# Reshaping a minibinder against an archaeal AAA+ ATPase protein

The target is an AAA+ ATPase domain-containing protein from a Thermoproteota archaeon.

Target sequence: MEGMDYSRLRGMRTLIVGEVGSGKTTLTAELLAQAIKAEPIEAITVLDFAPRSFTARGLKAGGAIDEYIQLPRELRYIKACVRGPRLQSKTRVEALAIARENARETSRLLEAYIRSPTPVLFVNDVTIHLHAGSLSLLTRALEEAQTAILNAYRGVRIPAEPLEITERERRGVAELAKRVDVVVELLPI

Starting binder sequence: MLLQIIAAVLFLISLFPPSKKGKHKLIRNAYDEDDDDDDDGKFSVEVTIETKSDGTRDVEVEVKR

The two are predicted to dock like this:
């Protein structure tokens, strides 16, 4: 977290994983702050798939990058309008509908990135896409960047129901972890 | 393959300089130098780093194929 060096990750695809509250978004934001200093500002795109921070069922969850650091006005920062399917729904049907709505929004942003890519790509909370979105679309977007840094939820504190979302999430994160160059897992202690 | 494992370990350690206490697992997905099907295709190097309260670092390494 503190002190991880962005320059060592240039030219690679890196996935950061951890529980709610593990510091994965903080680490992503810290790496982004370094990238902004190290790269031409126009070389960086940030796709933010996280819902804004919220509390539900005793958990603090979500968190967009601009809640963690001040972003320069010139930065290509694009935030999806999404909700947490499991924590911000009342029924299984609603959770599945939210996951599909989220995937339409995240897919739109991924397609726009592919049409106008940059050498450096940051993606906050790819898990929101993976609930119902295409992994191949995500990997196509990653292939357009020379450097990519993304994060995903991996944990058990978010309730597992509905299992359809949770199973897609876990499979998608596991498959993505095999396709990137570096995985950073923030472990609880 | 040995040189590639050593390089991966050194790379992963360099990502995480000494800092606050904590435990992290770092994984490097890699290919052997001859990725055209010698007997050494894809492999992964996992490094687990724990920085203790007295400032010492425990490092564990695992190689997976």
């Amino acid at each position: 977290m503190e002190g991880m060096d962005y320059s060592r990750l240039r030219g690679m695809r890196t996935l950061i994983v951890g529980e709610v509250g593990s510091g994965k978004t903080t680490l992503t934001a810290e790496l982004l702050a370094q990238a902004i200093k190290a790269e031409p500002i126009e070389a960086i795109t940030v796709l933010d798939f996280a819902p804004r921070s919220f509390t539900a069922r005793g958990l603090k969850a979500g968190g967009a990058i601009d809640e963690y650091i001040q972003l320069p006005r010139e930065l290509r920062y694009i935030k999806a309008c999404v909700r947490g399917p499991r924590l911000q729904s009342k029924t299984r049907v609603e959770a599945l509908a939210i996951a599909r709505e989220n995937a339409r929004e995240t897919s739109r942003l991924l397609e726009a990135y592919i049409r106008s890519p940059t050498p450096v790509l940051f993606v906050n909370d790819v898990t929101i896409h993976l609930h119902a979105g295409s992994l191949s679309l995500l990997t196509r977007a990653l292939e357009e960047a020379q450097t990519a840094i993304l994060n995903a939820y991996r944990g058990v504190r978010i309730p597992a129901e509905p299992l359809e979302i949770t199973e897609r999430e876990r499979r998608g994160v596991a498959e993505l972890a095999k396709r990137v160059d570096v995985v950073v897992e923030l472990l609880p202690i | 393959m040995l040189l590639q494992i050593i390089a991966a370990v050194l790379f992963l350690i360099s990502l995480f300089p000494p800092s606050k206490k904590g435990k992290h697992k770092l994984i490097r997905n890699a290919y052997d130098e001859d990725d055209d099907d010698d007997d050494d295709g894809k492999f992964s190097v996992e490094v687990t780093i724990e920085t203790k309260s007295d400032g010492t670092r425990d490092v564990e390494v695992e190689v997976k194929r």

Every binding outcome here is computed from the interface of a predicted structure, and nothing is measured.

## The paired strand and the helix

The first step gives the binder isoleucine in place of Leu12, leucine in place of Lys23, methionine in place of Lys25 and leucine in place of Asn29. Predicted binding is weaker. The old strand residues 23, 25 and 29 form backbone hydrogen bonds with target Leu187, Glu185 and Asp181. The binder now shifts, and these bonds disappear. Met25 finds target Met4 and Leu186, but added hydrophobic contact apparently cannot replace the original pairing. The starting design remains the template, the design on which mutations are made.

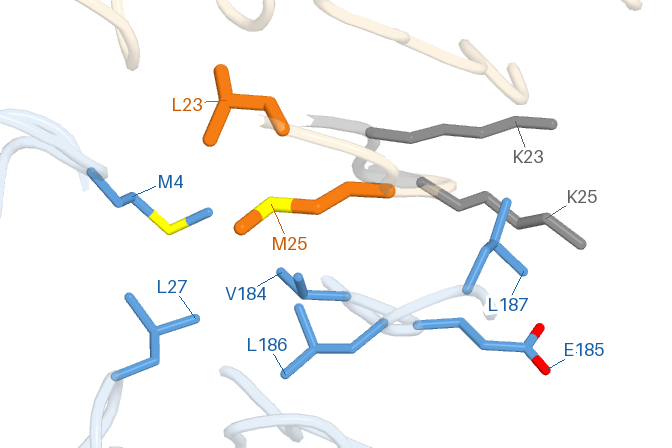
Methionine in place of Lys25 and leucine in place of Lys23 near target Met4 and Leu187, with the old binder overlaid on the new pose (old side chains gray, new orange, target blue). These views use one predicted model apiece and draw its polar contacts as dashes; a bond that most other predictions lack is treated as absent in the text.

Next come methionine in place of Leu15, proline in place of His24, leucine in place of Ile27 and lysine in place of Arg28. The variant scores far below the template. It cannot be placed reliably, so the fate of Leu15's contacts with target Arg8 and Leu9 is unknown. Proline, which lacks a backbone NH and fits strands poorly, is a plausible culprit.

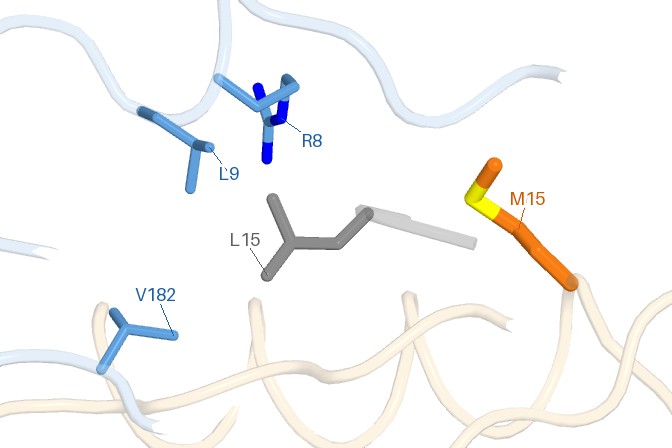
Methionine in place of Leu15, overlaid on the earlier pose near target Arg8, Leu9 and Val182.

With methionine in place of Phe11, isoleucine in place of Phe16, glutamate in place of Lys20 and glutamine in place of Lys23, the predicted effect is negative. The helix's Phe11 lies against target Arg8, Met12 and Val182, whereas methionine keeps only Met12. Ile16 lets go of target Met4, Gln23 loses the backbone bond to target Leu187, and Glu20 brings a like charge near target Glu2. Any of these could contribute.

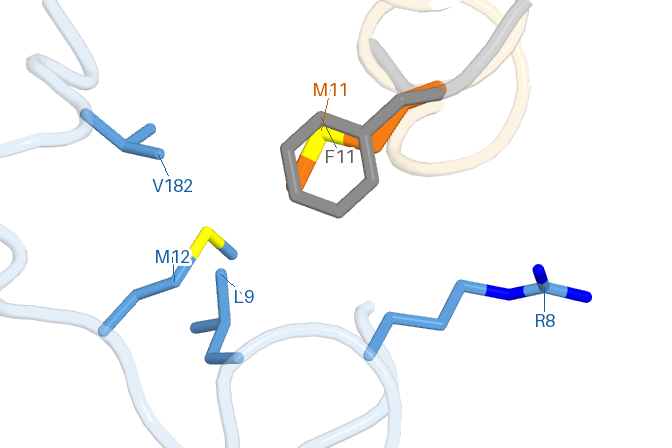
Methionine in place of Phe11, beside target Arg8, Met12 and Val182.

Glutamine in place of Phe11, isoleucine in place of both Leu12 and Leu15, and threonine in place of Ser19 make a much poorer predicted binder. Of Phe11's partners, Gln11 retains only target Met12. Ile15 trades target Arg8 for Met4 and bonds to the backbone of target Asp5. A polar amide at position 11 probably covers this largely hydrophobic patch poorly.

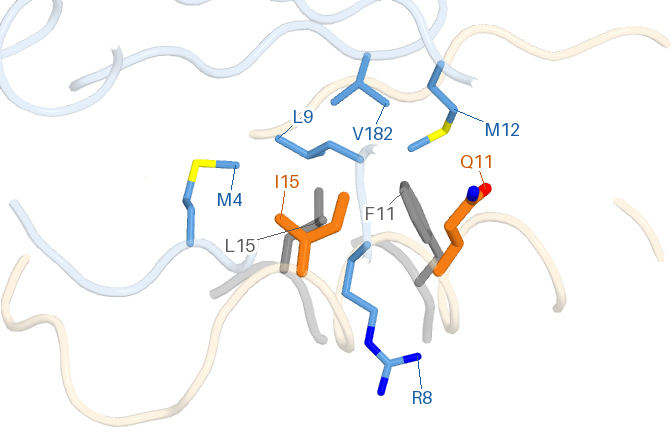
Isoleucine in place of Leu15 and glutamine in place of Phe11, with target Met4, Arg8, Leu9 and Met12.

## The loop and the neighboring strand

This step puts asparagine in place of Pro17 and isoleucine in place of Leu26, and the pair is predicted to be harmful. In the loop, Asn17 adds a backbone hydrogen bond to target Gly3. In the strand, however, Ile26 only grazes target Val184, against which leucine rests. Branching closer to the backbone may cost more in fit than the new bond returns.

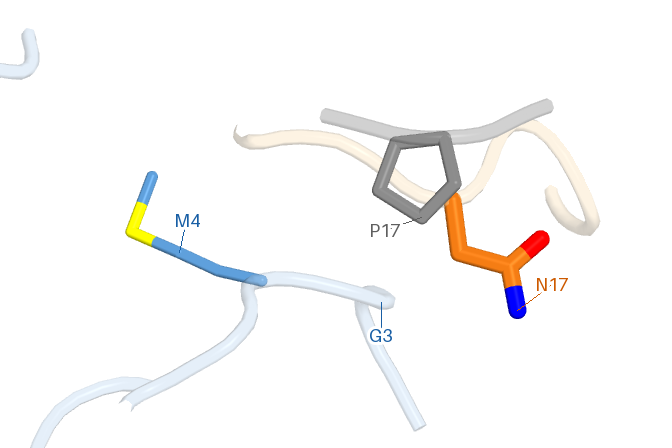
Asparagine in place of Pro17, near target Gly3 and Met4.

At the same positions, aspartate in place of Pro17 and proline in place of Leu26 leave predicted binding far weaker. No dependable arrangement emerges to show what becomes of the contacts with target Gly3 and Val184. Proline may distort the strand between Lys25 and Ile27, both of which bond to the target's backbone.

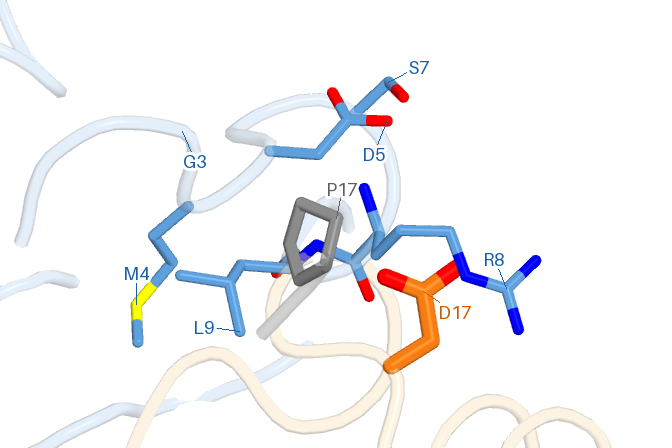
Aspartate in place of Pro17, overlaid on the earlier pose near target Gly3, Met4 and Asp5.

Phenylalanine in place of His24 and valine in place of Tyr31 yield a better predicted binder. His24 only brushes target residues 185 to 187, while Phe24 settles against target Leu186. Its neighbor Lys25 gains packing and a salt bridge with target Glu185. Position 31 has no lasting target contact before or after, so the hydrophobic ring meeting a leucine is the likelier cause, though it is not tested alone. Both mutations enter the template.

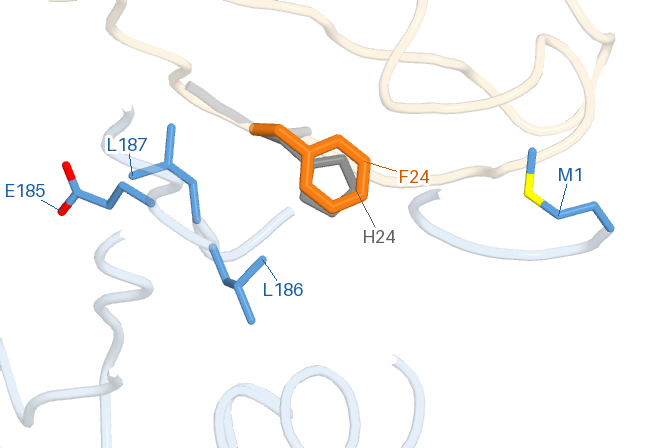
Phenylalanine in place of His24, with target Met1, Glu185, Leu186 and Leu187.

## The hydrophobic center

The binder now takes tryptophan in place of Phe11, phenylalanine in place of Leu12, isoleucine in place of Pro17 and methionine in place of Leu26. The predicted effect is strongly negative. Yet Trp11 adds contact with target Leu9 and a hydrogen bond to the backbone of target Arg8, Ile17 bonds to target Gly3, and Met26 still meets target Val184. Lys25 does lose its packing and salt bridge with target Glu185, but the contacts do not readily explain so large a drop.

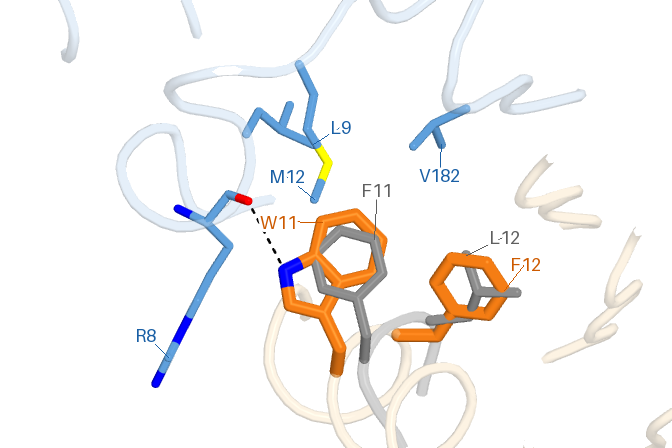
Tryptophan in place of Phe11 and phenylalanine in place of Leu12, with target Arg8, Leu9, Met12 and Val182.

A variant with leucine in place of Phe16, alanine in place of Leu26, glutamate in place of Ile27 and tyrosine in place of Glu50 scores far below the template. Its position on the target is uncertain. In the template, Phe16 and Leu26 both touch target Val184, and Ile27 covers target Val183. Shrinking the first two and charging the third plausibly strips hydrophobic cover from these valines.

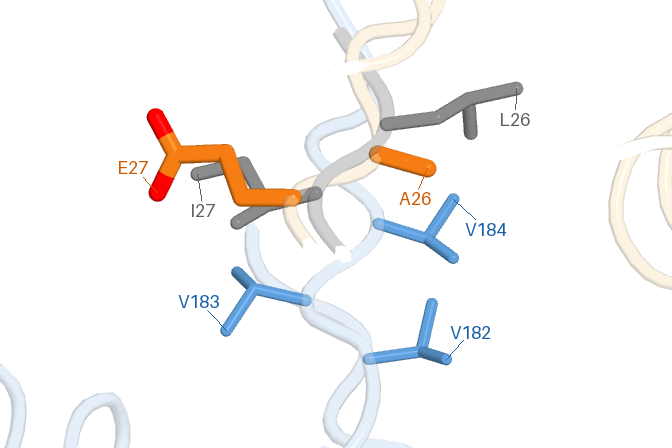
Glutamate in place of Ile27 and alanine in place of Leu26, with target Val182, Val183 and Val184.

Tryptophan in place of Lys23, with tyrosine in place of both Lys25 and Leu26, is predicted to be very harmful. Again no trustworthy complex emerges. Tyrosine cannot reproduce Lys25's salt bridge to target Glu185, and the bulky rings may crowd the strand where it meets target Val184 and Leu187.

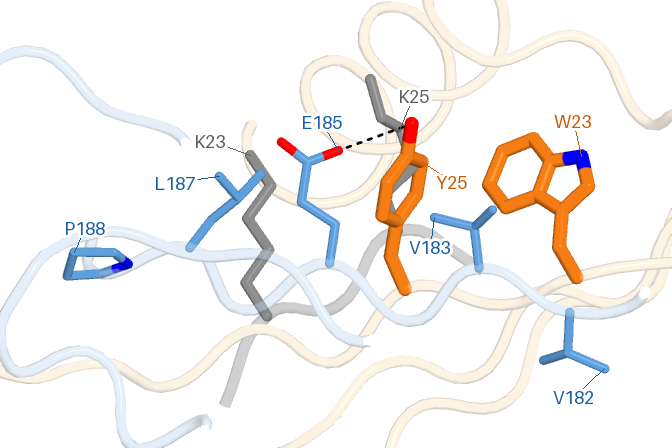
Tyrosine in place of Lys25 and tryptophan in place of Lys23, with target Val183, Glu185 and Leu187.

Tryptophan in place of Phe11 returns, now with valine in place of Pro17 and aspartate in place of Ser19. Predicted binding is weaker. Trp11 again reaches target Leu9 and Val17 bonds to the backbone of target Gly3, while Lys25 loses its packing against target Glu185 and position 19 its faint touch on target Glu2. The cause is unclear, but extra contacts evidently do not guarantee a better prediction.

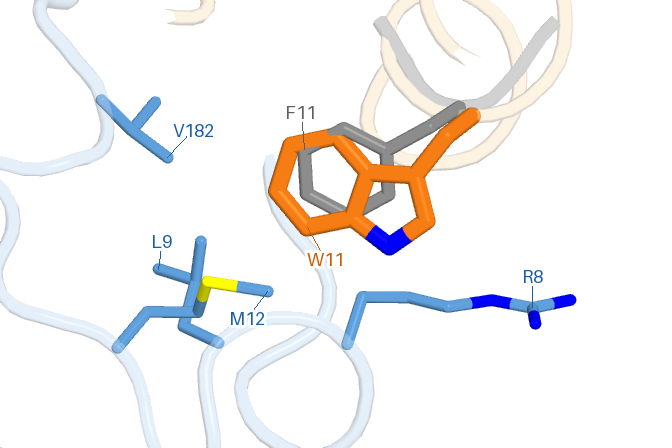
Tryptophan in place of Phe11, among target Arg8, Leu9, Met12 and Val182.

Proline in place of Ser19, tyrosine in place of Leu26 and phenylalanine in place of Arg28 produce a much poorer predicted binder. Tyr26 keeps target Val184 and adds Met4, and Phe28 lies against target Val182, which arginine only skims. Leu15 loses target Met4, perhaps displaced by the tyrosine, although that hardly accounts for the size of the loss.

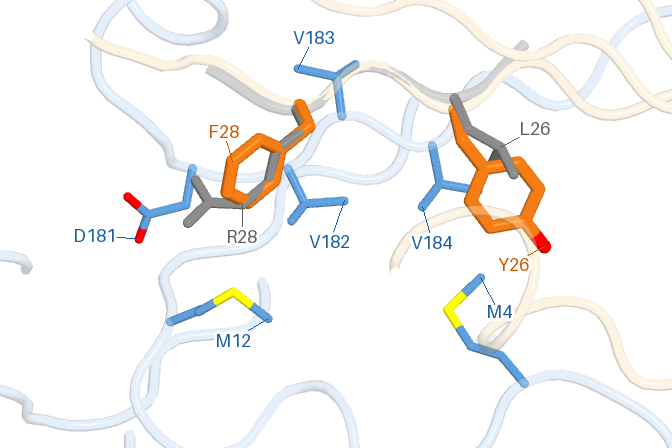
Phenylalanine in place of Arg28 and tyrosine in place of Leu26, with target Met4, Val182 and Val184.

With tyrosine in place of Leu15 and phenylalanine in place of Ile27, predicted binding is far weaker. The template's Leu15 sits against target Met4 and Arg8, and its Ile27 against target Val183. The variant has no reliable placement, so it is only an inference that one or both sites cannot accommodate a ring.

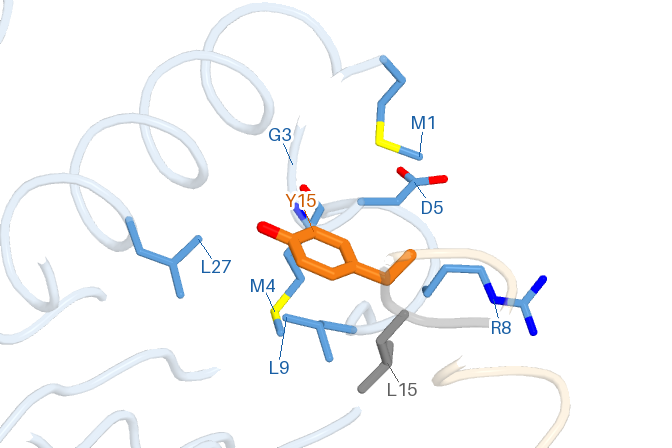
Tyrosine in place of Leu15, overlaid on the earlier pose near target Met4, Arg8 and Leu9.

## Along the strand and its flanks

Leucine in place of Phe24 and serine in place of Lys25 have a strongly negative predicted effect. The strand slips by two residues: position 25 pairs with target Val183 instead of Glu185, Lys23 moves to target Glu185, and Lys21 takes over target Leu187. Position 24 leaves target Leu186, and Phe11 loses target Val182. Backbone bonds can form in several alignments, so the ring and the salt bridge probably help select one.

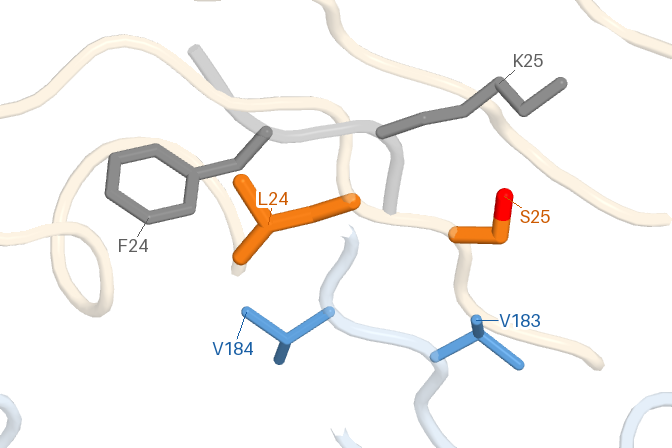
Serine in place of Lys25 and leucine in place of Phe24 near target Val183 and Val184, with the old binder overlaid on the new pose.

Tyrosine in place of Phe11 and lysine in place of Arg28 are predicted to be harmless, scoring about level with the template. Tyr11 preserves the ring's contacts and adds a hydrogen bond to the backbone of target Arg8, while Lys28 leans on target Met12. Keeping the aromatic ring and the positive charge seems tolerated, but neither mutation is carried forward.

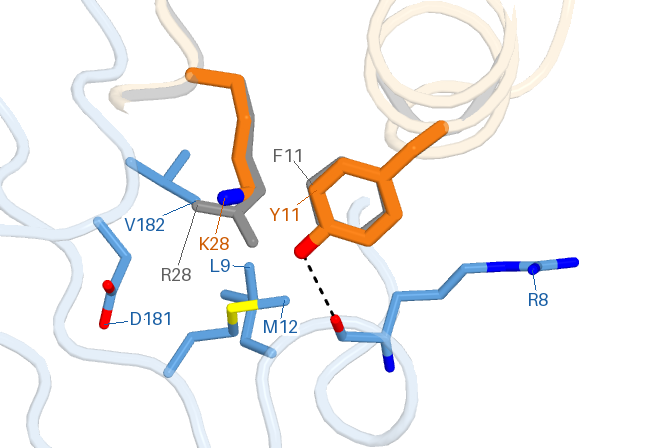
Tyrosine in place of Phe11 and lysine in place of Arg28, with target Arg8, Met12 and Asp181.

Another step combines alanine in place of Ser14, glutamate in place of Lys23, valine in place of Ile27 and threonine in place of Asn29. It scores far below the template. Ala14 cannot make serine's hydrogen bond to target Arg8, Glu23 loses the backbone bond to target Leu187, and Val27 stays bonded to target Val183 without packing against it. Thr29 drops the bonds to the backbone of target Ala177 and Val180, which probably need asparagine's longer amide side chain. These losses may add up.

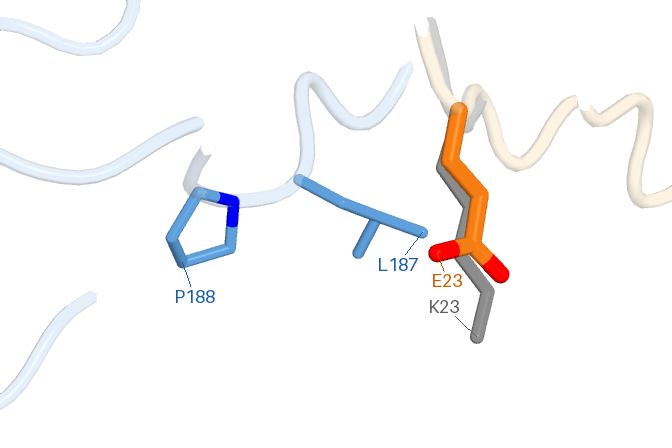
Glutamate in place of Lys23, beside target Leu187 and Pro188.

Threonine in place of Ile5, isoleucine in place of Phe16, arginine in place of Lys20 and threonine in place of Ile27 make predicted binding stronger. Lys20 merely grazes target Glu2, whereas Arg20 forms a salt bridge with target Glu30, a plausible source of the gain. Thr27, branched like isoleucine, keeps both the backbone bond and the packing at target Val183. Ile16 and Leu15 loosen their hold on target Met4, and position 5 has no lasting contact. All four mutations join the template.

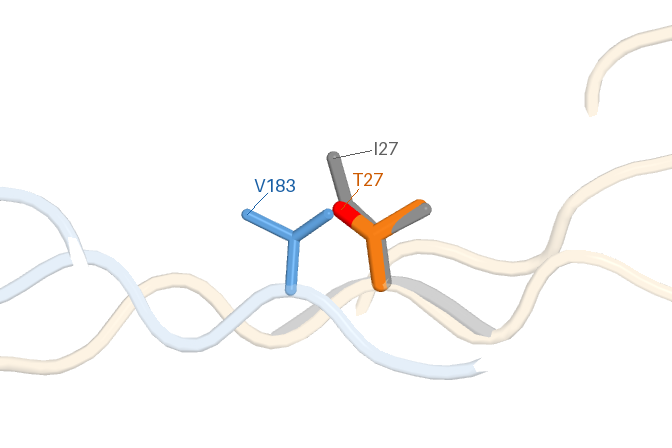
Threonine in place of Ile27, next to target Val183.

## Outside the contact surface

Leucine in place of Ala30, alanine in place of Asp35 and leucine in place of Ile49 are predicted to be helpful. None of these positions touches the target consistently, before or after, and Arg28 loses a salt bridge to target Asp181. The contacts therefore do not explain the gain, though an effect on the binder's own fold is possible. All three mutations are kept.

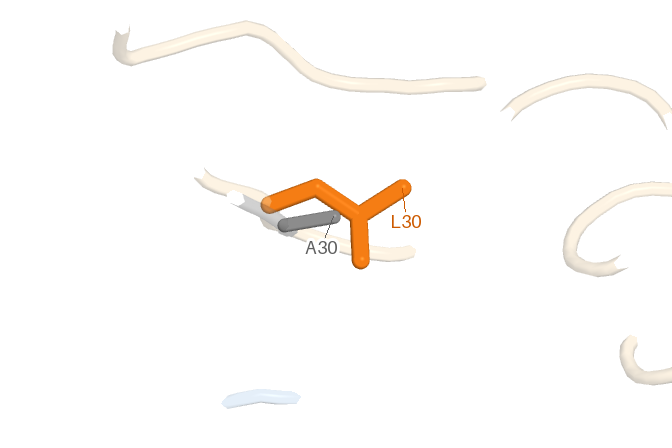
Leucine in place of Ala30, with no target residue near enough to be drawn.

## The whole interface

The best design carries Thr5, Ile16, Arg20, Phe24, Thr27, Leu30, Val31, Ala35 and Leu49. It is a far better predicted binder than the starting design, and its interface is modelled with confidence.

Final binder sequence: MLLQTIAAVLFLISLIPPSRKGKFKLTRNLVDEDADDDDDGKFSVEVTLETKSDGTRDVEVEVKR

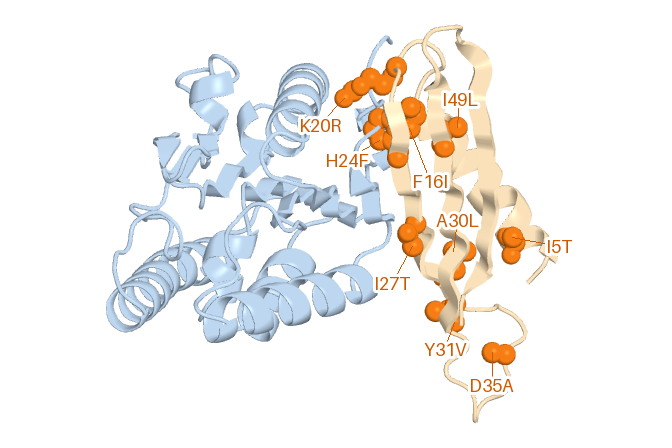
The final complex, with the target pale blue, the binder pale orange and side chains that differ from the start as orange spheres.

The predictions favor a binder strand whose positions 23, 25, 27 and 29 pair with the backbone of target Leu187, Glu185, Val183 and Asp181. Along it, they favor phenylalanine at 24 against target Leu186, lysine at 25 opposite target Glu185, and leucine at 26 on target Val184. Isoleucine or threonine suits position 27, and asparagine at 29 reaches the backbone of target Ala177 and Val180.

On the helix, they favor phenylalanine or tyrosine at 11 over target Arg8, Met12 and Val182, and leucine at 15 against target Arg8 and Leu9. In the loop, arginine at 20 complements target Glu30.

Designs score poorly with proline in the pairing strand, any tested replacement of Leu26, rings at 15 and 27 together, or methionine, glutamine or tryptophan at 11. Because mutations always come in groups, these preferences are inferences. Together they suggest preserving the strand's alignment and matching side chains to their immediate partners, since added bulk or extra contacts often fail to strengthen predicted binding.